# Editing a nanobody against RuvC

The target was the crossover junction endodeoxyribonuclease RuvC from unclassified Spirochaetota.

Target sequence: MASNQKILGIDPGYDIVGWSILNDNFKVENYGVIKTSPGEEFDERLLSIHRGLNNIIEEFKPNCAAVEKVFFQKNVKTAIPVAKAVGVILLTLKLKGIVYTEYSPTEIKHSVTGYGRATKDQIYFMMKKLLKLDSIEGPDDAADALAIAICHQISGKNLSLK

Starting nanobody, numbered sequentially: QVQLVETGGGLVQAGGSLRLSCAASGSIFSTYLMGWFRQAPGKEREFVATISFTGINTYYADSVKGRFTISRDNGKNMVYLQMHSLKPEDTAIYYCAAGYGYNPRSESYYDYWGQGTQVTVSS

A model of the two together, with the target as the first chain:
């Protein structure tokens, strides 16, 4: 009766949030996205993110999370909605008692491929090998969330690409 | 790409029962929210029911609550809609849908749609 770690990987966003559920030994349980509708008011879109994340947590019961750090940009029109969505995501994790770790894009790339400047194709190639999958279906945001969860599993096992 | 094929539609008397099936292609069927929508002649397509990834959560339109049951079998890539106590107003084309989003009542959260199956409930 060993407790298994189940990682919720999150690719933050406002229009689309990527999520993944990764079990020990790089075993993918599920992954997908939360989409918000451009026709809804800003606060209703944030509520959709909160509700979607709550439902994922309740269904899969992860015990930790890995979240990609959002890098602040000078373009406030694109940065501010994403920053507010990140706030909702982190609050939701806190309300559900899920401890999270944030990772930079460079950390994620390095963990998966050994290169901090890896291309998306290089990342996806290594992910398929690590996950033992022929393909990773779905939107890019869902695949990115898988990469984030992989990064956390590697970091939690003290694996190093040095 | 996901392909969805509905079966099980037909003509039924009011008060009767019918079970719709939706077969889905794809190795990642369990990664989708699955839903049923319907469109009556001259009306907009409306939400009927949805079921979450593992089936633990279900959602129903008020007009079908207590009469319809949605279920899924991820091992067979199947979604079902069991309909009881059918009424003439349930007459519609019924569509199976698959999506990634988590607003289960909105058709904009479903990316893949079947061609539909006709259900006709006679008086």
């Amino acid at each position: 009766m060993a407790s298994n770690q189940k990682i919720l990987g999150i690719d933050p966003g406002y229009d689309i949030v990527g999520w993944s559920i990764l079990n020990d030994n790089f075993k993918v349980e599920n992954y997908g996205v939360i989409k918000t509708s451009p026709g809804e008011e800003f606060d209703e879109r944030l509520l959709s993110i909160h509700r979607g994340l709550n439902n994922i947590i309740e269904e899969f019961k992860p015990n930790c999370a890995a979240v990609e750090k959002v890098f602040f940009q000078k373009n406030v029109k694109t940065a501010i909605p994403v920053a507010k969505a990140v706030g909702v995501i982190l609050l939701t994790l806190k309300l559900k008692g899920i401890v999270y770790t944030e990772y930079s894009p460079t950390e994620i790339k390095h963990s998966v491929t050994g290169y901090g400047r890896a291309t998306k194709d290089q990342i996806y190639f290594m992910m398929k090998k690590l996950l033992k999958l022929d393909s990773i279906e779905g939107p890019d945001d869902a695949a990115d969330a898988l990469a984030i969860a992989i990064c956390h599993q590697i970091s939690g096992k003290n694996l190093s690409l040095k | 790409q996901v392909q969805l094929v509905e079966t099980g539609g037909g003509l039924v008397q009011a008060g009767g029962s019918l079970r719709l099936s939706c077969a889905a292609s794809g190795s990642i069927f369990s990664t989708y929210l699955m839903g049923w929508f319907r469109q009556a002649p001259g009306k907009e397509r409306e939400f009927v029911a949805t079921i979450s990834f593992t089936g633990i959560n279900t959602y129903y339109a008020d007009s079908v609550k207590g009469r319809f049951t949605i279920s899924r079998d991820n091992g067979k890539n199947m979604v079902y809609l069991q309909m009881h106590s059918l009424k003439p107003e349930d007459t519609a084309i019924y569509y199976c849908a698959a999506g990634y989003g988590y607003n289960p009542r909105s058709e904009s959260y479903y990316d893949y749609w079947g061609q539909g199956t006709q259900v006709t409930v006679s008086s």

All structures and effects described here were computed, and none was measured experimentally.

## S27N, F53K, N103K and Y109N

This combination reduced predicted binding relative to the starting sequence. Binder F53, in CDR2, had rested against target W19, E59 and F60, and binder Y109, in CDR3, against target K35 and T36. The other edited positions were peripheral. Losing the aromatic rings may have mattered, but the mutant could not be placed reliably and no edit was isolated.

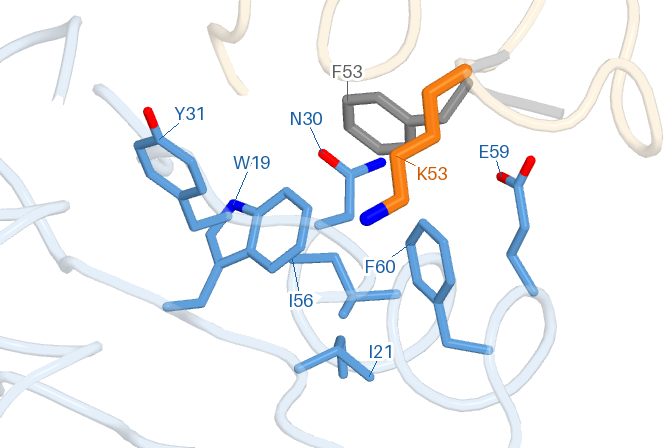
F53K laid onto the parent pose near target W19, E59 and F60, with the old side chain gray, the new one orange and target residues blue. Throughout, dashed lines are the polar contacts of just the one model drawn; the description keeps to bonds found in a majority of the models.

## F53N

On its own, F53N was predicted to be deleterious. A small polar amide replaced the ring beside target W19 and F60, possibly sacrificing hydrophobic contact that this background needed. The mutant's binding mode was too uncertain to confirm that.

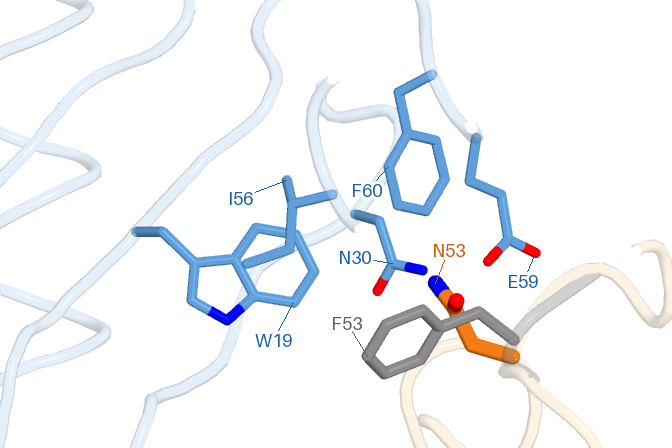
F53N laid onto the parent pose near target W19, N30, E59 and F60.

## T31Y, I56R, Y100I and Y109W

With these edits, the modelled interface deteriorated. Binder I56 had contacted target E59, binder Y100 target V33 and P139, and binder Y109 target K35 and T36, while binder T31 had only grazed the surface. With no dependable model of the new complex, the cause remained unresolved.

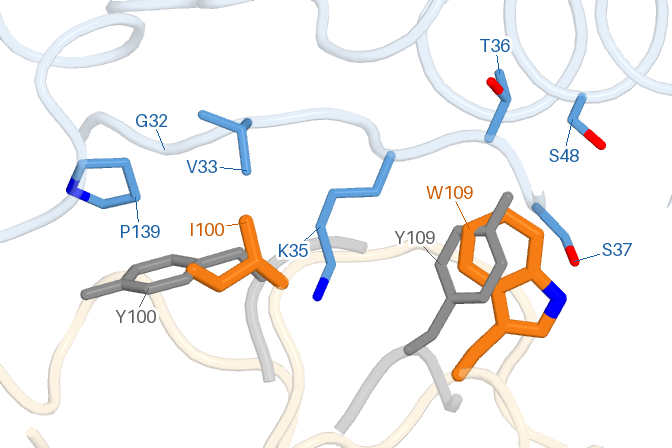
Y100I and Y109W near target V33, K35, T36 and P139.

## G101N

The CDR3 edit G101N improved predicted binding. Glycine had made only marginal contact with target V33 and K35, whereas asparagine lay against K35 and hydrogen-bonded to its backbone. Neighbouring binder Y100 also gained a backbone-to-backbone hydrogen bond with target V33, suggesting that the amide helped align CDR3 with this target strand. The mutant became the parent sequence.

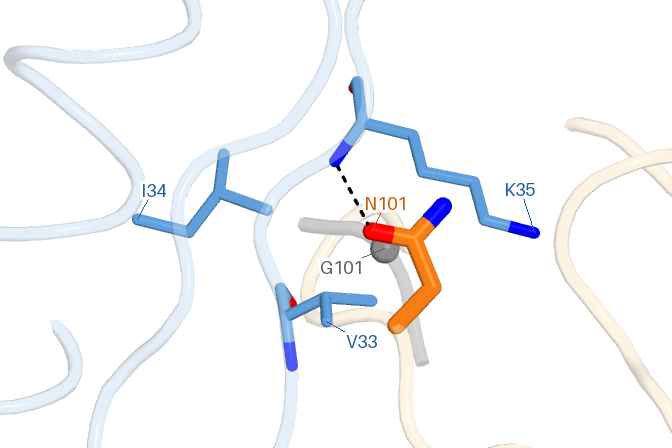
G101N beside target V33, I34 and K35.

## S52D

Predicted affinity fell sharply with S52D in CDR2. The serine had hydrogen-bonded to E59, on a target helix. Aspartate would put a negative charge beside that carboxylate, so repulsion was a likely cause, although no reliable pose emerged.

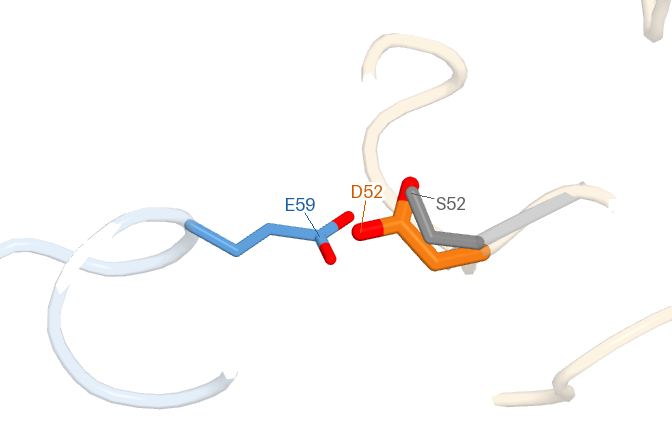
S52D laid onto the parent pose beside target E59.

## S30P, S52G, F53L and Y102F

Together, these edits made the modelled interaction much weaker. The backbone of binder S30 had hydrogen-bonded to target N30, and binder S52 and F53 had engaged target E59. Binder Y102 had paired with the backbone of target V33 and touched target N55 and I56. Proline lacks a backbone NH and glycine lacks serine's hydroxyl, so hydrogen bonds may have been lost. The mutant's placement was uncertain, and no single edit could be blamed.

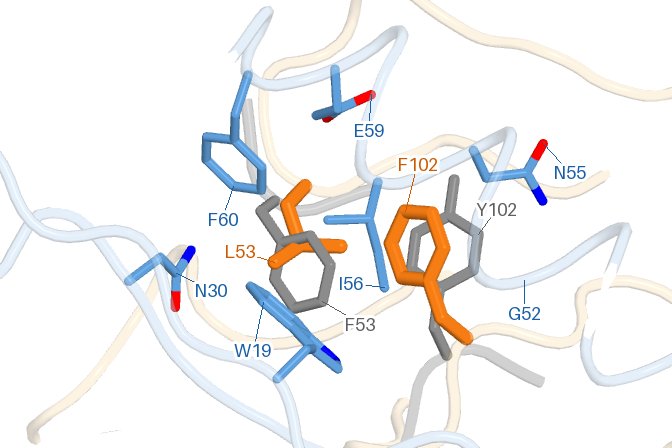
Y102F and F53L near target W19, N55, I56, E59 and F60.

## T54P

T54P, in CDR2, was predicted to be strongly deleterious. Threonine had hydrogen-bonded to target E59 through both backbone and side chain. Proline can donate neither bond and restricts loop shape, which probably explained the loss, though the new contacts could not be established.

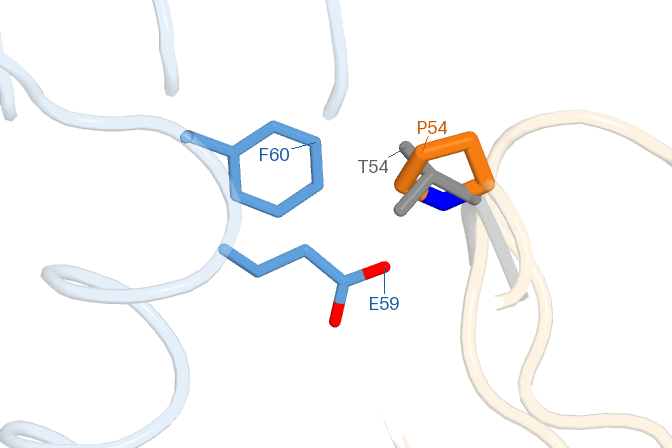
T54P laid onto the parent pose near target E59 and F60.

## F53L

Predicted binding was reduced by F53L. Leucine kept the backbone hydrogen bond to target E59 and contacted target W19, N30 and F60, but no longer packed against E59. Its branched side chain may have fitted less well than the flat ring.

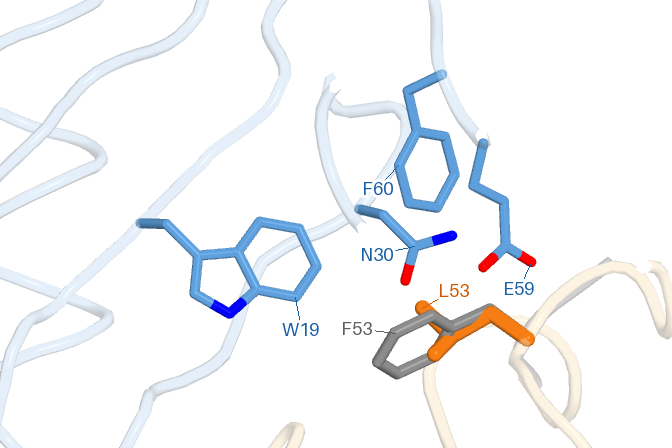
F53L among target W19, N30, E59 and F60.

## L33V

With L33V in CDR1, predicted affinity rose. Neither residue made sustained contact with the target, so the contacts did not explain the gain, and an indirect effect on loop shape was only a possibility. L33V joined G101N in the parent sequence.

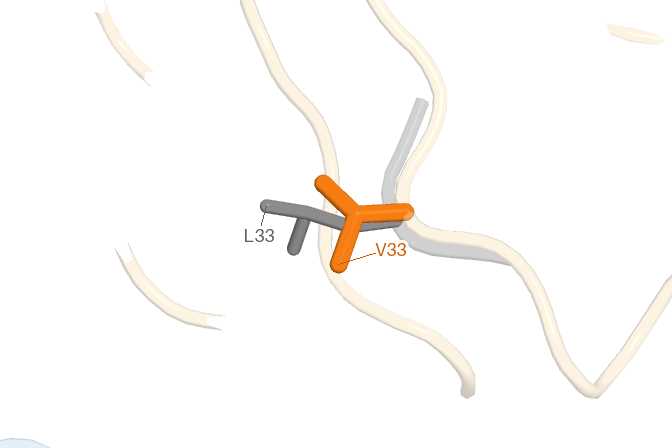
L33V, with no target residue close enough to be drawn.

## F53N in the L33V, G101N background

In the updated parent sequence, F53N weakened the modelled interaction. Asparagine gained a hydrogen bond to target N30 and kept the backbone bond to target E59, but lost packing against target W19 and E59. Here, the polar contact apparently did not compensate for the ring.

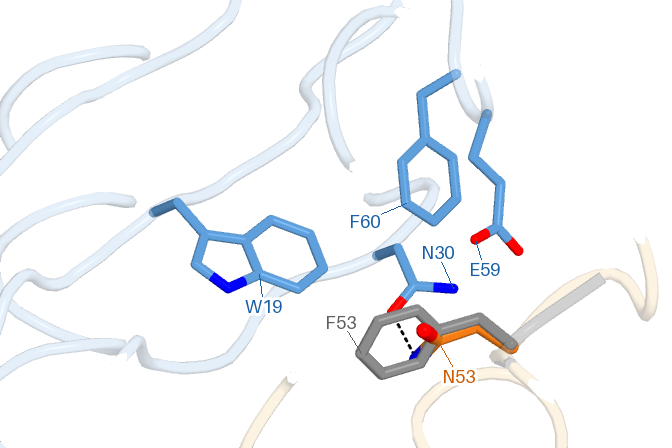
F53N among target W19, N30, E59 and F60.

## Y109F

Y109F greatly reduced predicted binding. The edit removed only a hydroxyl group, and both rings lay against target K35. The contacts therefore offered no explanation for so large an effect.

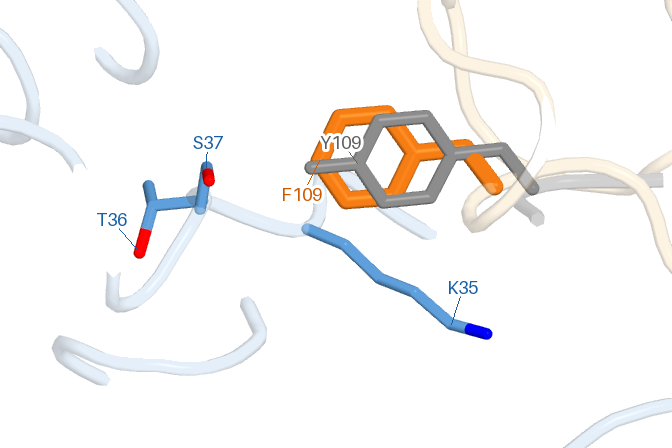
Y109F beside target K35, T36 and S37.

## N101S

The modelled interface deteriorated markedly with N101S. Asparagine's packing and hydrogen bond with target K35 disappeared, and serine found no lasting contact. Like the original glycine, it was probably too short to engage the target backbone.

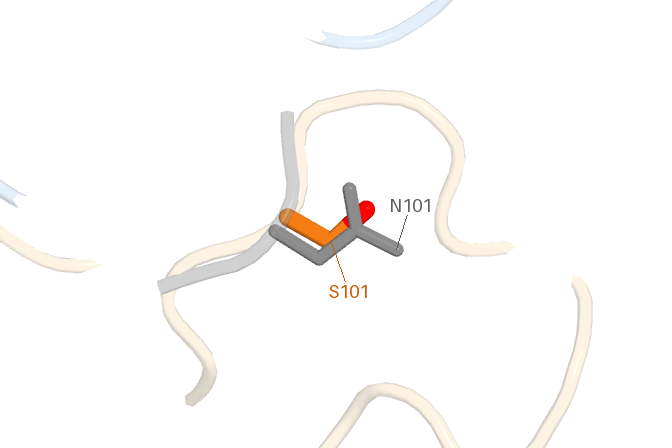
N101S, with the parent binder laid onto the new pose and no target residue close enough to be drawn.

## I56K

The CDR2 edit I56K lowered predicted affinity substantially. Lysine preserved contact with target E59 and hydrogen-bonded to the backbone of target E58, but brought its positive charge close to target K61. Binder F53 also lost its backbone bond to E59. Either cost may have outweighed the new bond in this background.

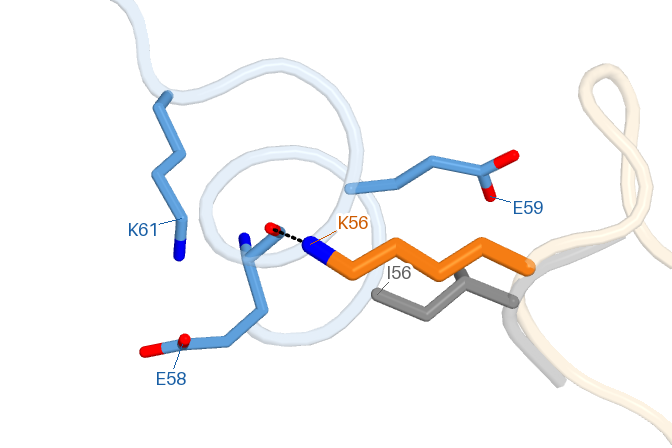
I56K near target E58, E59 and K61.

## F53L in the L33V, G101N background

Here, F53L made the modelled interaction much weaker. Leucine retained contact with target W19 and F60 and the backbone bond to target E59, but stopped packing against target N30 and E59. Binder Y100 and Y102 both lost their backbone bonds to target V33, although binder Y109 gained a hydrogen bond to target E40. The CDR2 edit thus seemed to disturb the pairing of CDR3.

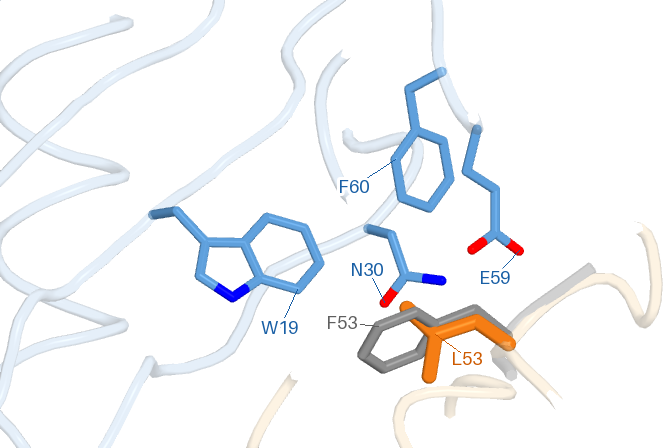
F53L beside target W19, N30, E59 and F60.

## I28H, F53N, I56K and Y109S

This combination was predicted to be beneficial and became the parent sequence. Binder N53 hydrogen-bonded to target N30 while giving up target W19 and E59, and binder K56 lay against E59, close to target K61. Binder S109 lost the tyrosine's contact with target K35, and CDR1 position 28 had no stable contact before or after. Elsewhere, binder Y102 gained a hydrogen bond to the backbone of target N55, while binder S27 lost its bond to target E137.

F53N and I56K had each reduced predicted binding alone in the same parent sequence. The new Y102 bond may have helped offset those costs, but no individual edit could be credited.

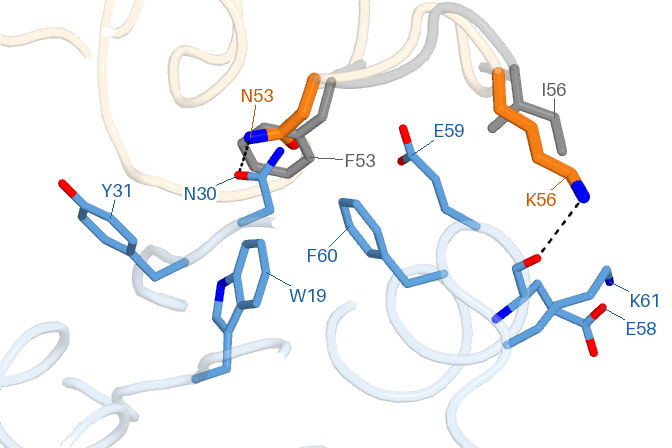
F53N and I56K near target W19, N30, E59, F60 and K61.

## P104A

Predicted binding improved with P104A in CDR3, and the edit was carried forward. Neither proline nor alanine consistently touched the target, leaving the gain unexplained by contacts. Releasing proline's backbone constraint might have helped nearby binder residues 100 to 102 settle.

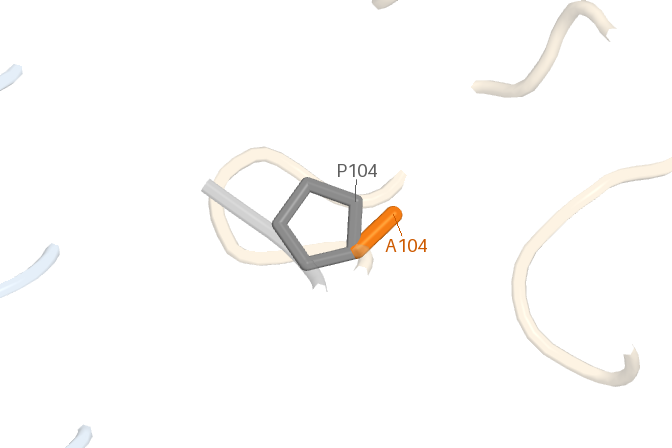
P104A, with no target residue near enough to be shown.

## The combined edits: I28H, L33V, F53N, I56K, G101N, P104A and Y109S

The P104A mutant was the best design overall, with a confidently modelled interface and predicted binding far better than at the start.

Final sequence: QVQLVETGGGLVQAGGSLRLSCAASGSHFSTYVMGWFRQAPGKEREFVATISNTGKNTYYADSVKGRFTISRDNGKNMVYLQMHSLKPEDTAIYYCAAGYNYNARSESSYDYWGQGTQVTVSS

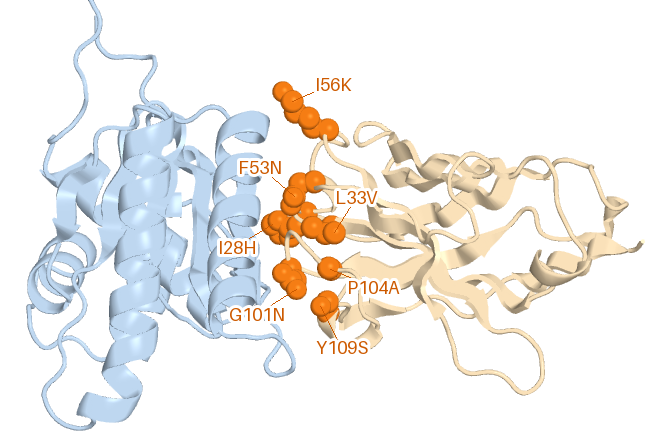
The whole final complex, with the target pale blue, the binder pale orange and side chains that differ from the start as orange spheres.

## What the predictions favored against RuvC

The predictions favored a CDR3 paired with the target strand at V33 and K35. Binder Y100 and Y102 supplied backbone hydrogen bonds, with Y100 also packing against target Y31, G138 and P139, and Y102 against the target helix at N55, I56 and E59. Between them, position 101 did best with asparagine, which reached the K35 backbone where glycine and serine did not.

In CDR2, target E59 was served by the small hydrogen-bond donors of binder S52 and T54. Aspartate at 52 and proline at 54 were strongly disfavored. In CDR1, the backbone of binder S30 kept its bond to target N30.

Other preferences depended on context. As single edits, leucine or asparagine at binder 53, lysine at 56 and phenylalanine at 109 all reduced predicted binding, yet N53, K56 and S109 were favored as a set with H28. Outside the direct contacts, the predictions preferred the smaller valine at binder 33 and alanine in place of proline at binder 104.